Biochemist: What surface does this 76-residue minibinder cover? The target is a gammaproteobacterial phage-associated protein of the BcepMu gp16 family.

Target: MNGNDVKPGQELYQQVRGGFISRGTTLAAWCREHGHNPTNARSALVGAWNGPKGQELRRRLAEDSGVIRASQAAAFG

Starting binder: MKKITITVEENGKTNTFEMLVDDKALKMLKKDPKLRDQAAEDFMDELISKNPSLKKNIEYYKRVKKALEKAVKELQ

Predicted starting complex, target first:
Amino acid sequence: MNGNDVKPGQELYQQVRGGFISRGTTLAAWCREHGHNPTNARSALVGAWNGPKGQELRRRLAEDSGVIRASQAAAFG
Amino acid sequence: MKKITITVEENGKTNTFEMLVDDKALKMLKKDPKLRDQAAEDFMDELISKNPSLKKNIEYYKRVKKALEKAVKELQ
């Protein structure tokens, strides 16, 4: 566990969804562009998928949607 | 931040879709129907992952689009 962990949950999922909208795209579109399964992305965001790959995807989604800052992600719990 | 919530019926069952938007995202959703349609597709993708039978339900998708449009127009 490191200080870049992102707290999963429905609120994060809702925030990430809106964050992509503010950037002119959507979670589903991001997944297509990056070769990710949208179901896995949603599971990672809500915490149903919480292994190392799920944690990395969750962090990347939070960064790319603007919910957290790239390279300076804050640990919220 | 504002929460957009839409509720759409499916055979007597209610499905709810939510996202948290800042002022920029809301403005874009109000002004850009293509982005709004993409957001509705994103909601549908979530539902289809739980209920694959809806994958080709064009009428349900149209209802999701209309509900999102209404919610966006009524917010604020």

Structural biologist: A mostly helical patch, running from target Gln14 past Arg17 and Ile21, through a loop around Thr26, to Arg42. The binder meets it with its second strand and two helices. All structures and binding effects here are computed, not measured.

Biochemist: Does the E18Q, F43L mutant lose affinity?

Structural biologist: Yes, predicted affinity falls. Binder position 18, on the strand, loses its hydrogen bond to target Gln14. The smaller leucine still touches target Arg17, and neither swap can be blamed alone.

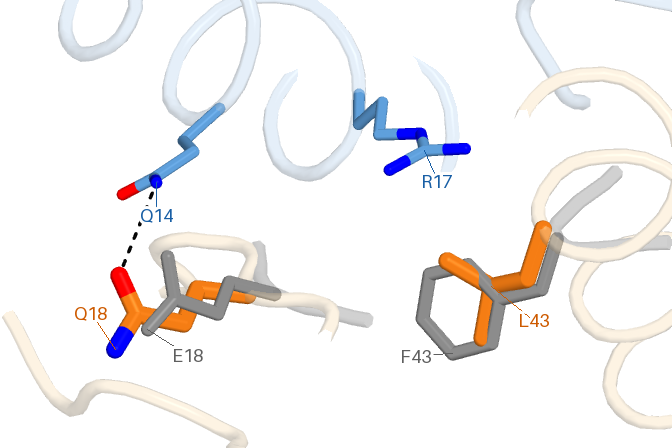
E18Q and F43L beside target Gln14 and Arg17, with old side chains gray, new ones orange and target residues blue. Each close-up shows one of several predicted models, with close polar atoms joined by dashes; the text follows the consensus of the predictions, so the two can differ.

Biochemist: Do A25L, A39M and D42S strengthen binding?

Structural biologist: No, modelled binding gets much weaker. The larger side chains both reach target Ile21, but serine, in the second helix, gives up the aspartate's salt bridge to target Arg17 and hydrogen bond to the Ala28 backbone. That may outweigh the added packing.

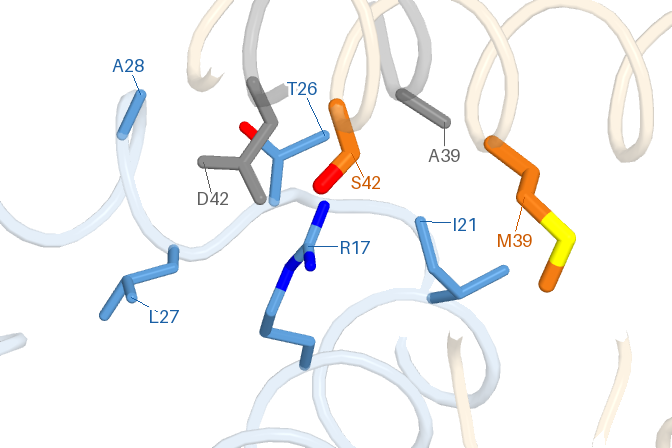
D42S and A39M with target Arg17, Ile21, Thr26 and Ala28.

Biochemist: Tell me if M1L with E46R compromises binding.

Structural biologist: Yes, severely, in the prediction. Binder Met1 is peripheral, but Glu46 pairs with target Arg17 and hydrogen-bonds to Tyr13. Arginine holds neither, and is plausibly repelled by this positive patch.

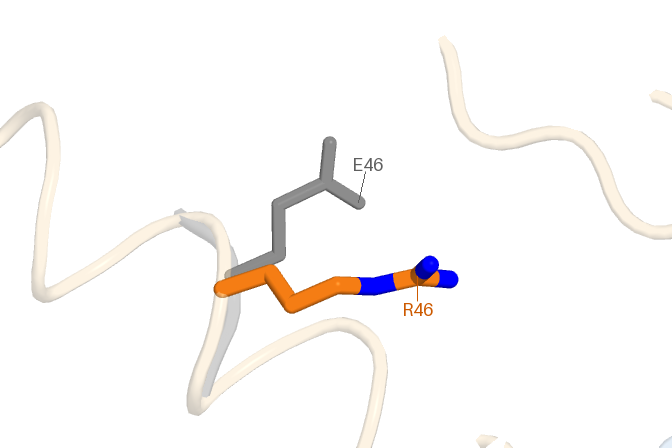
E46R, with the old binder laid onto the new pose and no target residue close enough to draw.

Biochemist: Would you expect K3S, L35E and D45Y to help engagement?

Structural biologist: No, they should hinder it greatly, and no reliable pose emerges. Possibly a charge is unwelcome where binder Leu35 lies against target Ile21, Gly24 and Thr25, but the other swaps confound that.

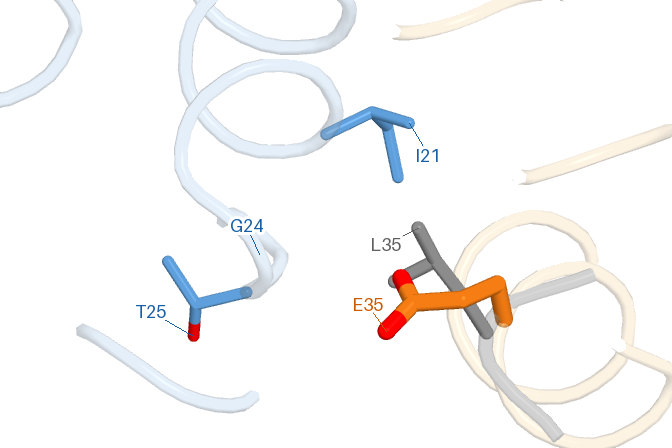
L35E with target Ile21, Gly24 and Thr25.

Biochemist: Do E18K, L35A and S49K make it stick better?

Structural biologist: No, predicted binding is far worse. The lysines forfeit hydrogen bonds to target Gln14 and Arg42, while alanine only grazes target Ile21, probably too short to replace leucine.

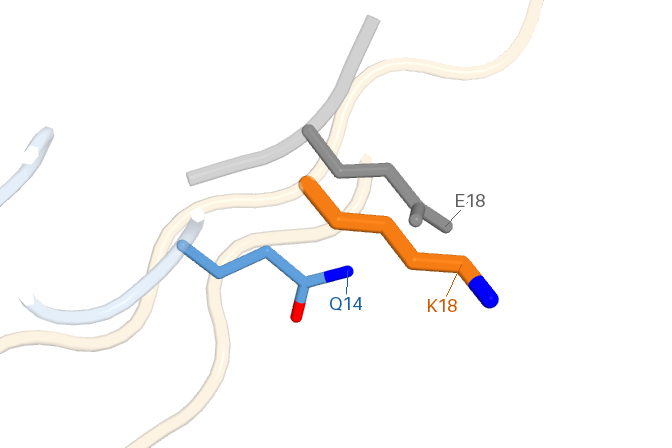
E18K beside target Gln14.

Biochemist: Could K3I with L20R boost binding?

Structural biologist: No, computed binding drops. Isoleucine makes no lasting contact. Arginine keeps the strand's backbone bond to target Gln14 and reaches Glu11, yet binder Asp42 slips from target Thr26 and Ala28. Local gains may be offset elsewhere.

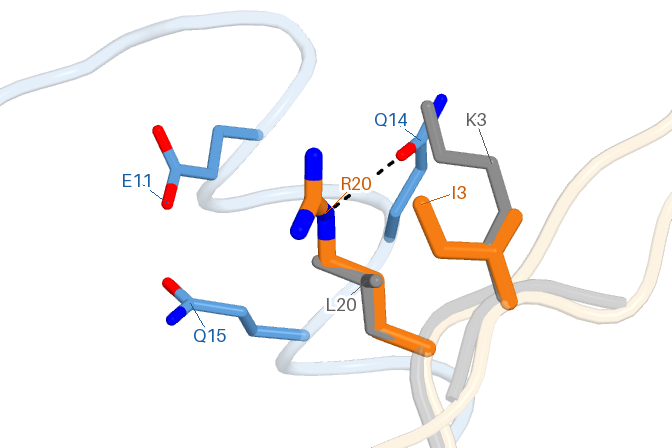
L20R and K3I with target Glu11, Gln14 and Gln15.

Biochemist: Does the D45N, S49P mutant lose affinity?

Structural biologist: No, predicted affinity is about the same. These second-helix swaps remove a salt bridge and a hydrogen bond to target Arg42, suggesting those links are dispensable. The start remains the best design so far.

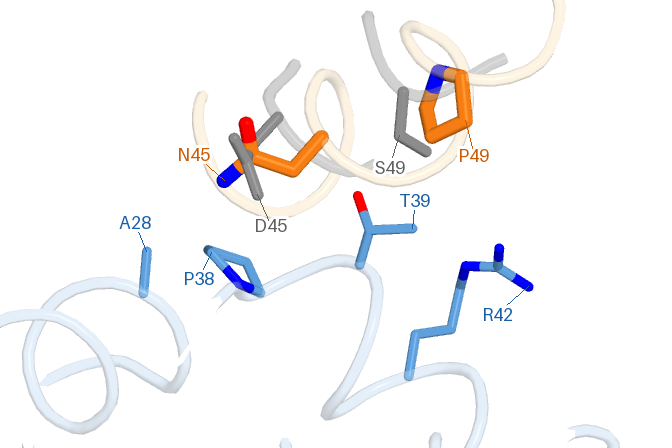
D45N and S49P with target Ala28, Pro38, Thr39 and Arg42.

Biochemist: Do M28L and A39N strengthen binding?

Structural biologist: No, expected binding is far weaker, with no trustworthy pose. Beforehand, binder Met28 rests on target Ser22, and Ala39 just brushes target Ile21 and Thr26. Those contacts don't explain so large a loss.

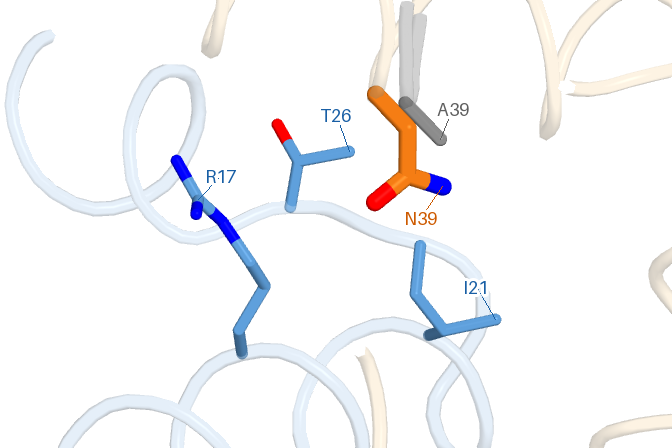
A39N, laid onto the earlier design's pose, with target Arg17, Ile21 and Thr26.

Biochemist: Tell me if L20N with D42F compromises binding.

Structural biologist: Yes, predicted binding suffers heavily and the placement is uncertain. Asparagine replaces a leucine lying on target Gln14 and Gln15. Phenylalanine cannot reproduce the aspartate's side-chain bonds to target Arg17 and Ala28, a plausible cause.

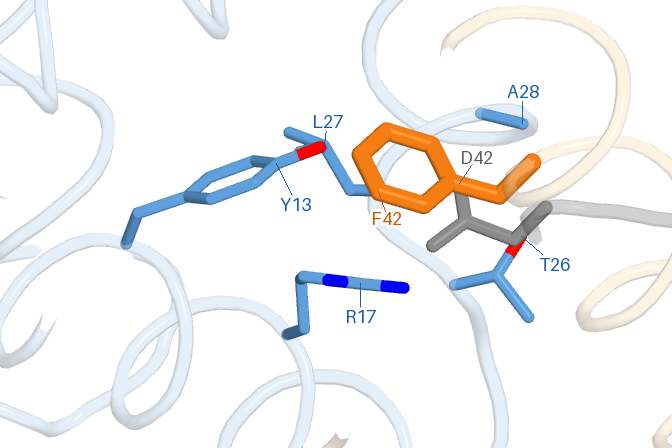
D42F with target Tyr13, Arg17, Thr26, Leu27 and Ala28.

Biochemist: Would you expect A25Q and L35T to help?

Structural biologist: No, they should hinder engagement. Glutamine, in the first helix, keeps target Ser22 but loses Ile21, while threonine keeps Ile21 but loses Gly24 and Thr25. Polar side chains may suit this patch poorly.

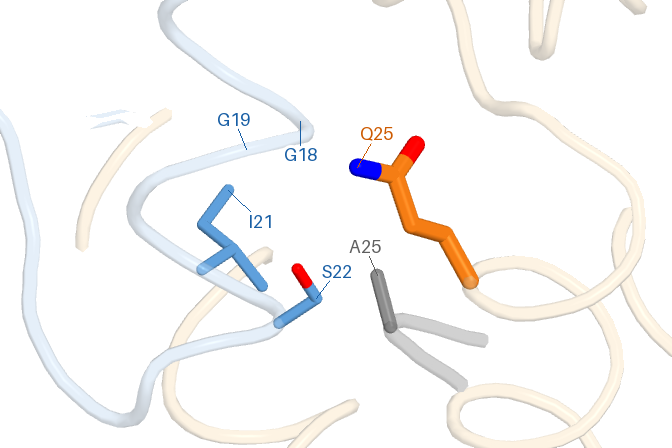
A25Q with target Gly18, Gly19, Ile21 and Ser22.

Biochemist: Does the K3H, F43M mutant stick better?

Structural biologist: No, it is predicted to bind worse. Histidine makes no stable contact, methionine scarcely reaches target Arg17, and the strand's backbone bond to target Gln14 goes. Phenylalanine's ring may support the arginine better.

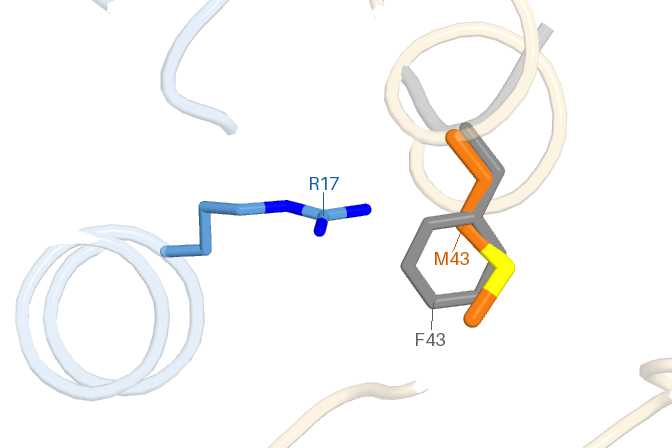
F43M beside target Arg17.

Biochemist: Could L20P, D32K and S53G boost binding?

Structural biologist: Yes, predicted binding improves, making this the best design so far. Proline still sits on target Gln14 and Gln15 but cannot donate a backbone hydrogen bond. Binder Glu18 now bonds to Gln14 through the backbone, and binder Asp22 gains a bond to target Ser22. The other swaps lie in loops without steady target contact, so the credit stays unassigned.

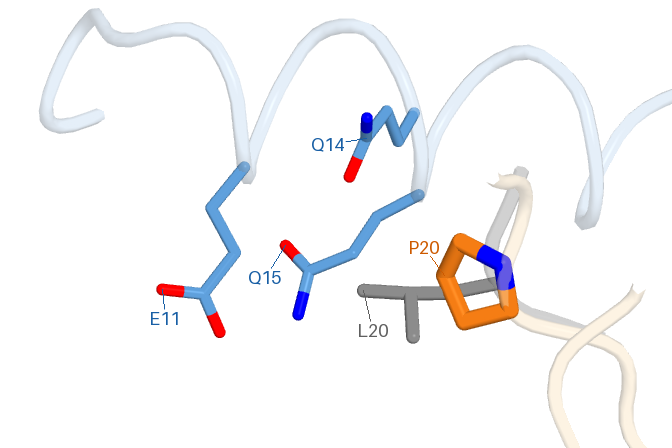
L20P with target Glu11, Gln14 and Gln15.

Biochemist: On that background, does the Q38D, D45E mutant lose affinity?

Structural biologist: No, it gains predicted affinity and becomes the best design so far. Binder Asp38 keeps the glutamine's contact with target Thr26 and adds a salt bridge to Arg32. Binder Asp45 by now only skims the target, whereas the longer glutamate hydrogen-bonds to target Thr39. Either could contribute.

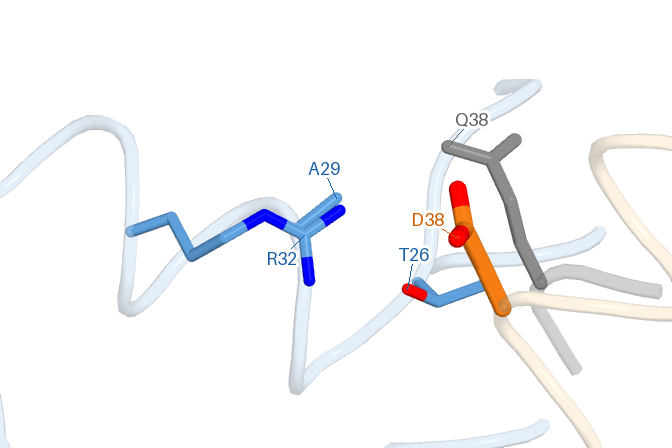
Q38D with target Thr26, Ala29 and Arg32.

Biochemist: Do E41R and D42E strengthen it?

Structural biologist: No, modelled binding weakens sharply. Binder Glu42 keeps the aspartate's bonds to the target's Leu27 and Ala28 backbone and pairs with Arg17. But reversing the charge at 41 breaks a salt bridge to target Arg32, perhaps the costlier change, and binder Glu45 leaves target Thr39.

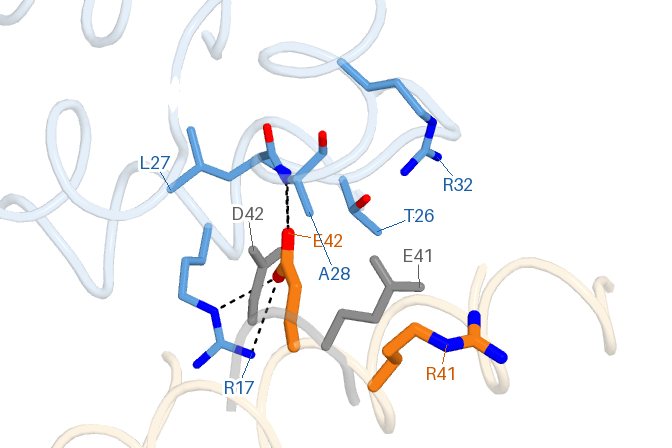
D42E and E41R with target Arg17, Leu27, Ala28 and Arg32.

Biochemist: Tell me if E18L with L29I compromises binding.

Structural biologist: Yes, greatly, by prediction, leaving no dependable pose. Binder Glu18 holds target Gln14 through the backbone, and binder Leu29 touches target Ile21. The new side chains could in principle allow either, so the cause is unclear.

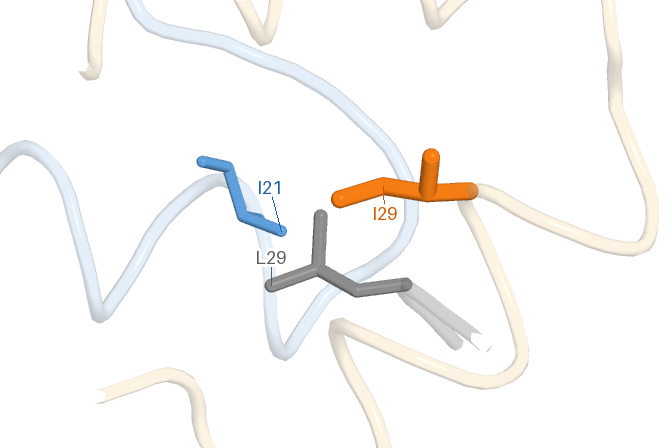
L29I beside target Ile21.

Biochemist: Would you expect A25S and F43Y to help?

Structural biologist: No, they should hinder engagement considerably. Each adds a hydroxyl. Tyrosine still meets target Arg17, but serine loses target Ser22, as does binder Asp22. Burying unpaired hydroxyls might be the cost.

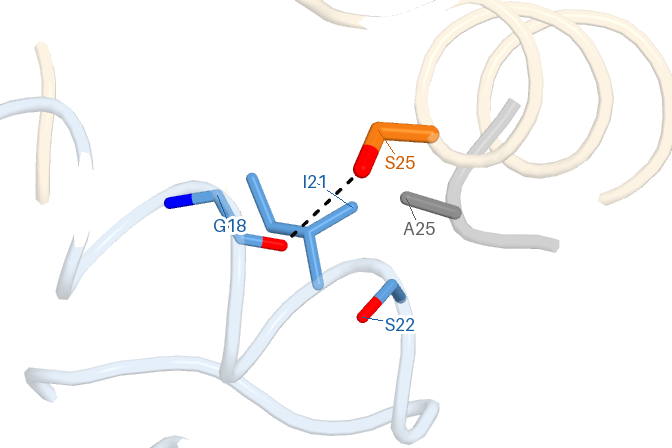
A25S with target Gly18, Ile21 and Ser22.

Biochemist: Which design comes out best overall?

Structural biologist: The one carrying L20P, D32K, Q38D, D45E and S53G. It is predicted to bind far better than the start, with a confidently modelled interface.

Final binder: MKKITITVEENGKTNTFEMPVDDKALKMLKKKPKLRDDAAEDFMEELISKNPGLKKNIEYYKRVKKALEKAVKELQ

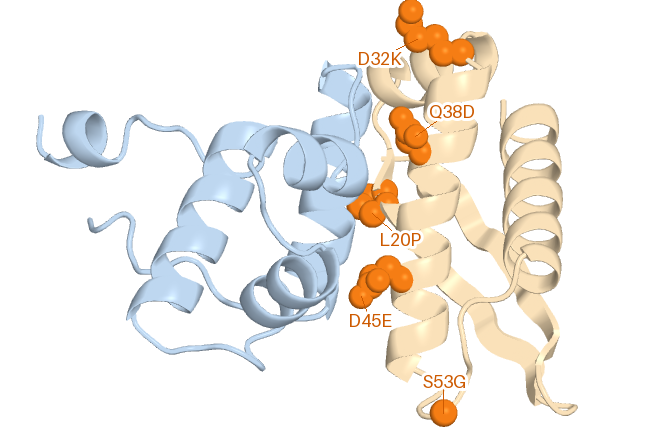
The final complex, target pale blue and binder pale orange, with side chains that differ from the start as orange spheres.

Biochemist: So what does this target want?

Structural biologist: The predictions favor an acidic second helix on the binder: Asp38 and Glu41 facing target Arg32, Asp42 bonding to the target's Leu27 and Ala28 backbone, Glu45 reaching target Thr39, and Glu46 pairing with target Arg17. Alongside, they favor nonpolar packing: binder Met19, Ala25 and Leu29 on target Ile21, Leu35 on the target's loop, and Phe43 against target Arg17. Binder Glu18 and Pro20 cover target Gln14.

Since swaps always come in groups, the warnings are inferences. The predictions argue against positive charge at binder positions 41 and 46, removing the acid at 42, polar side chains at 25 and 35, and replacing Glu18 or Phe43.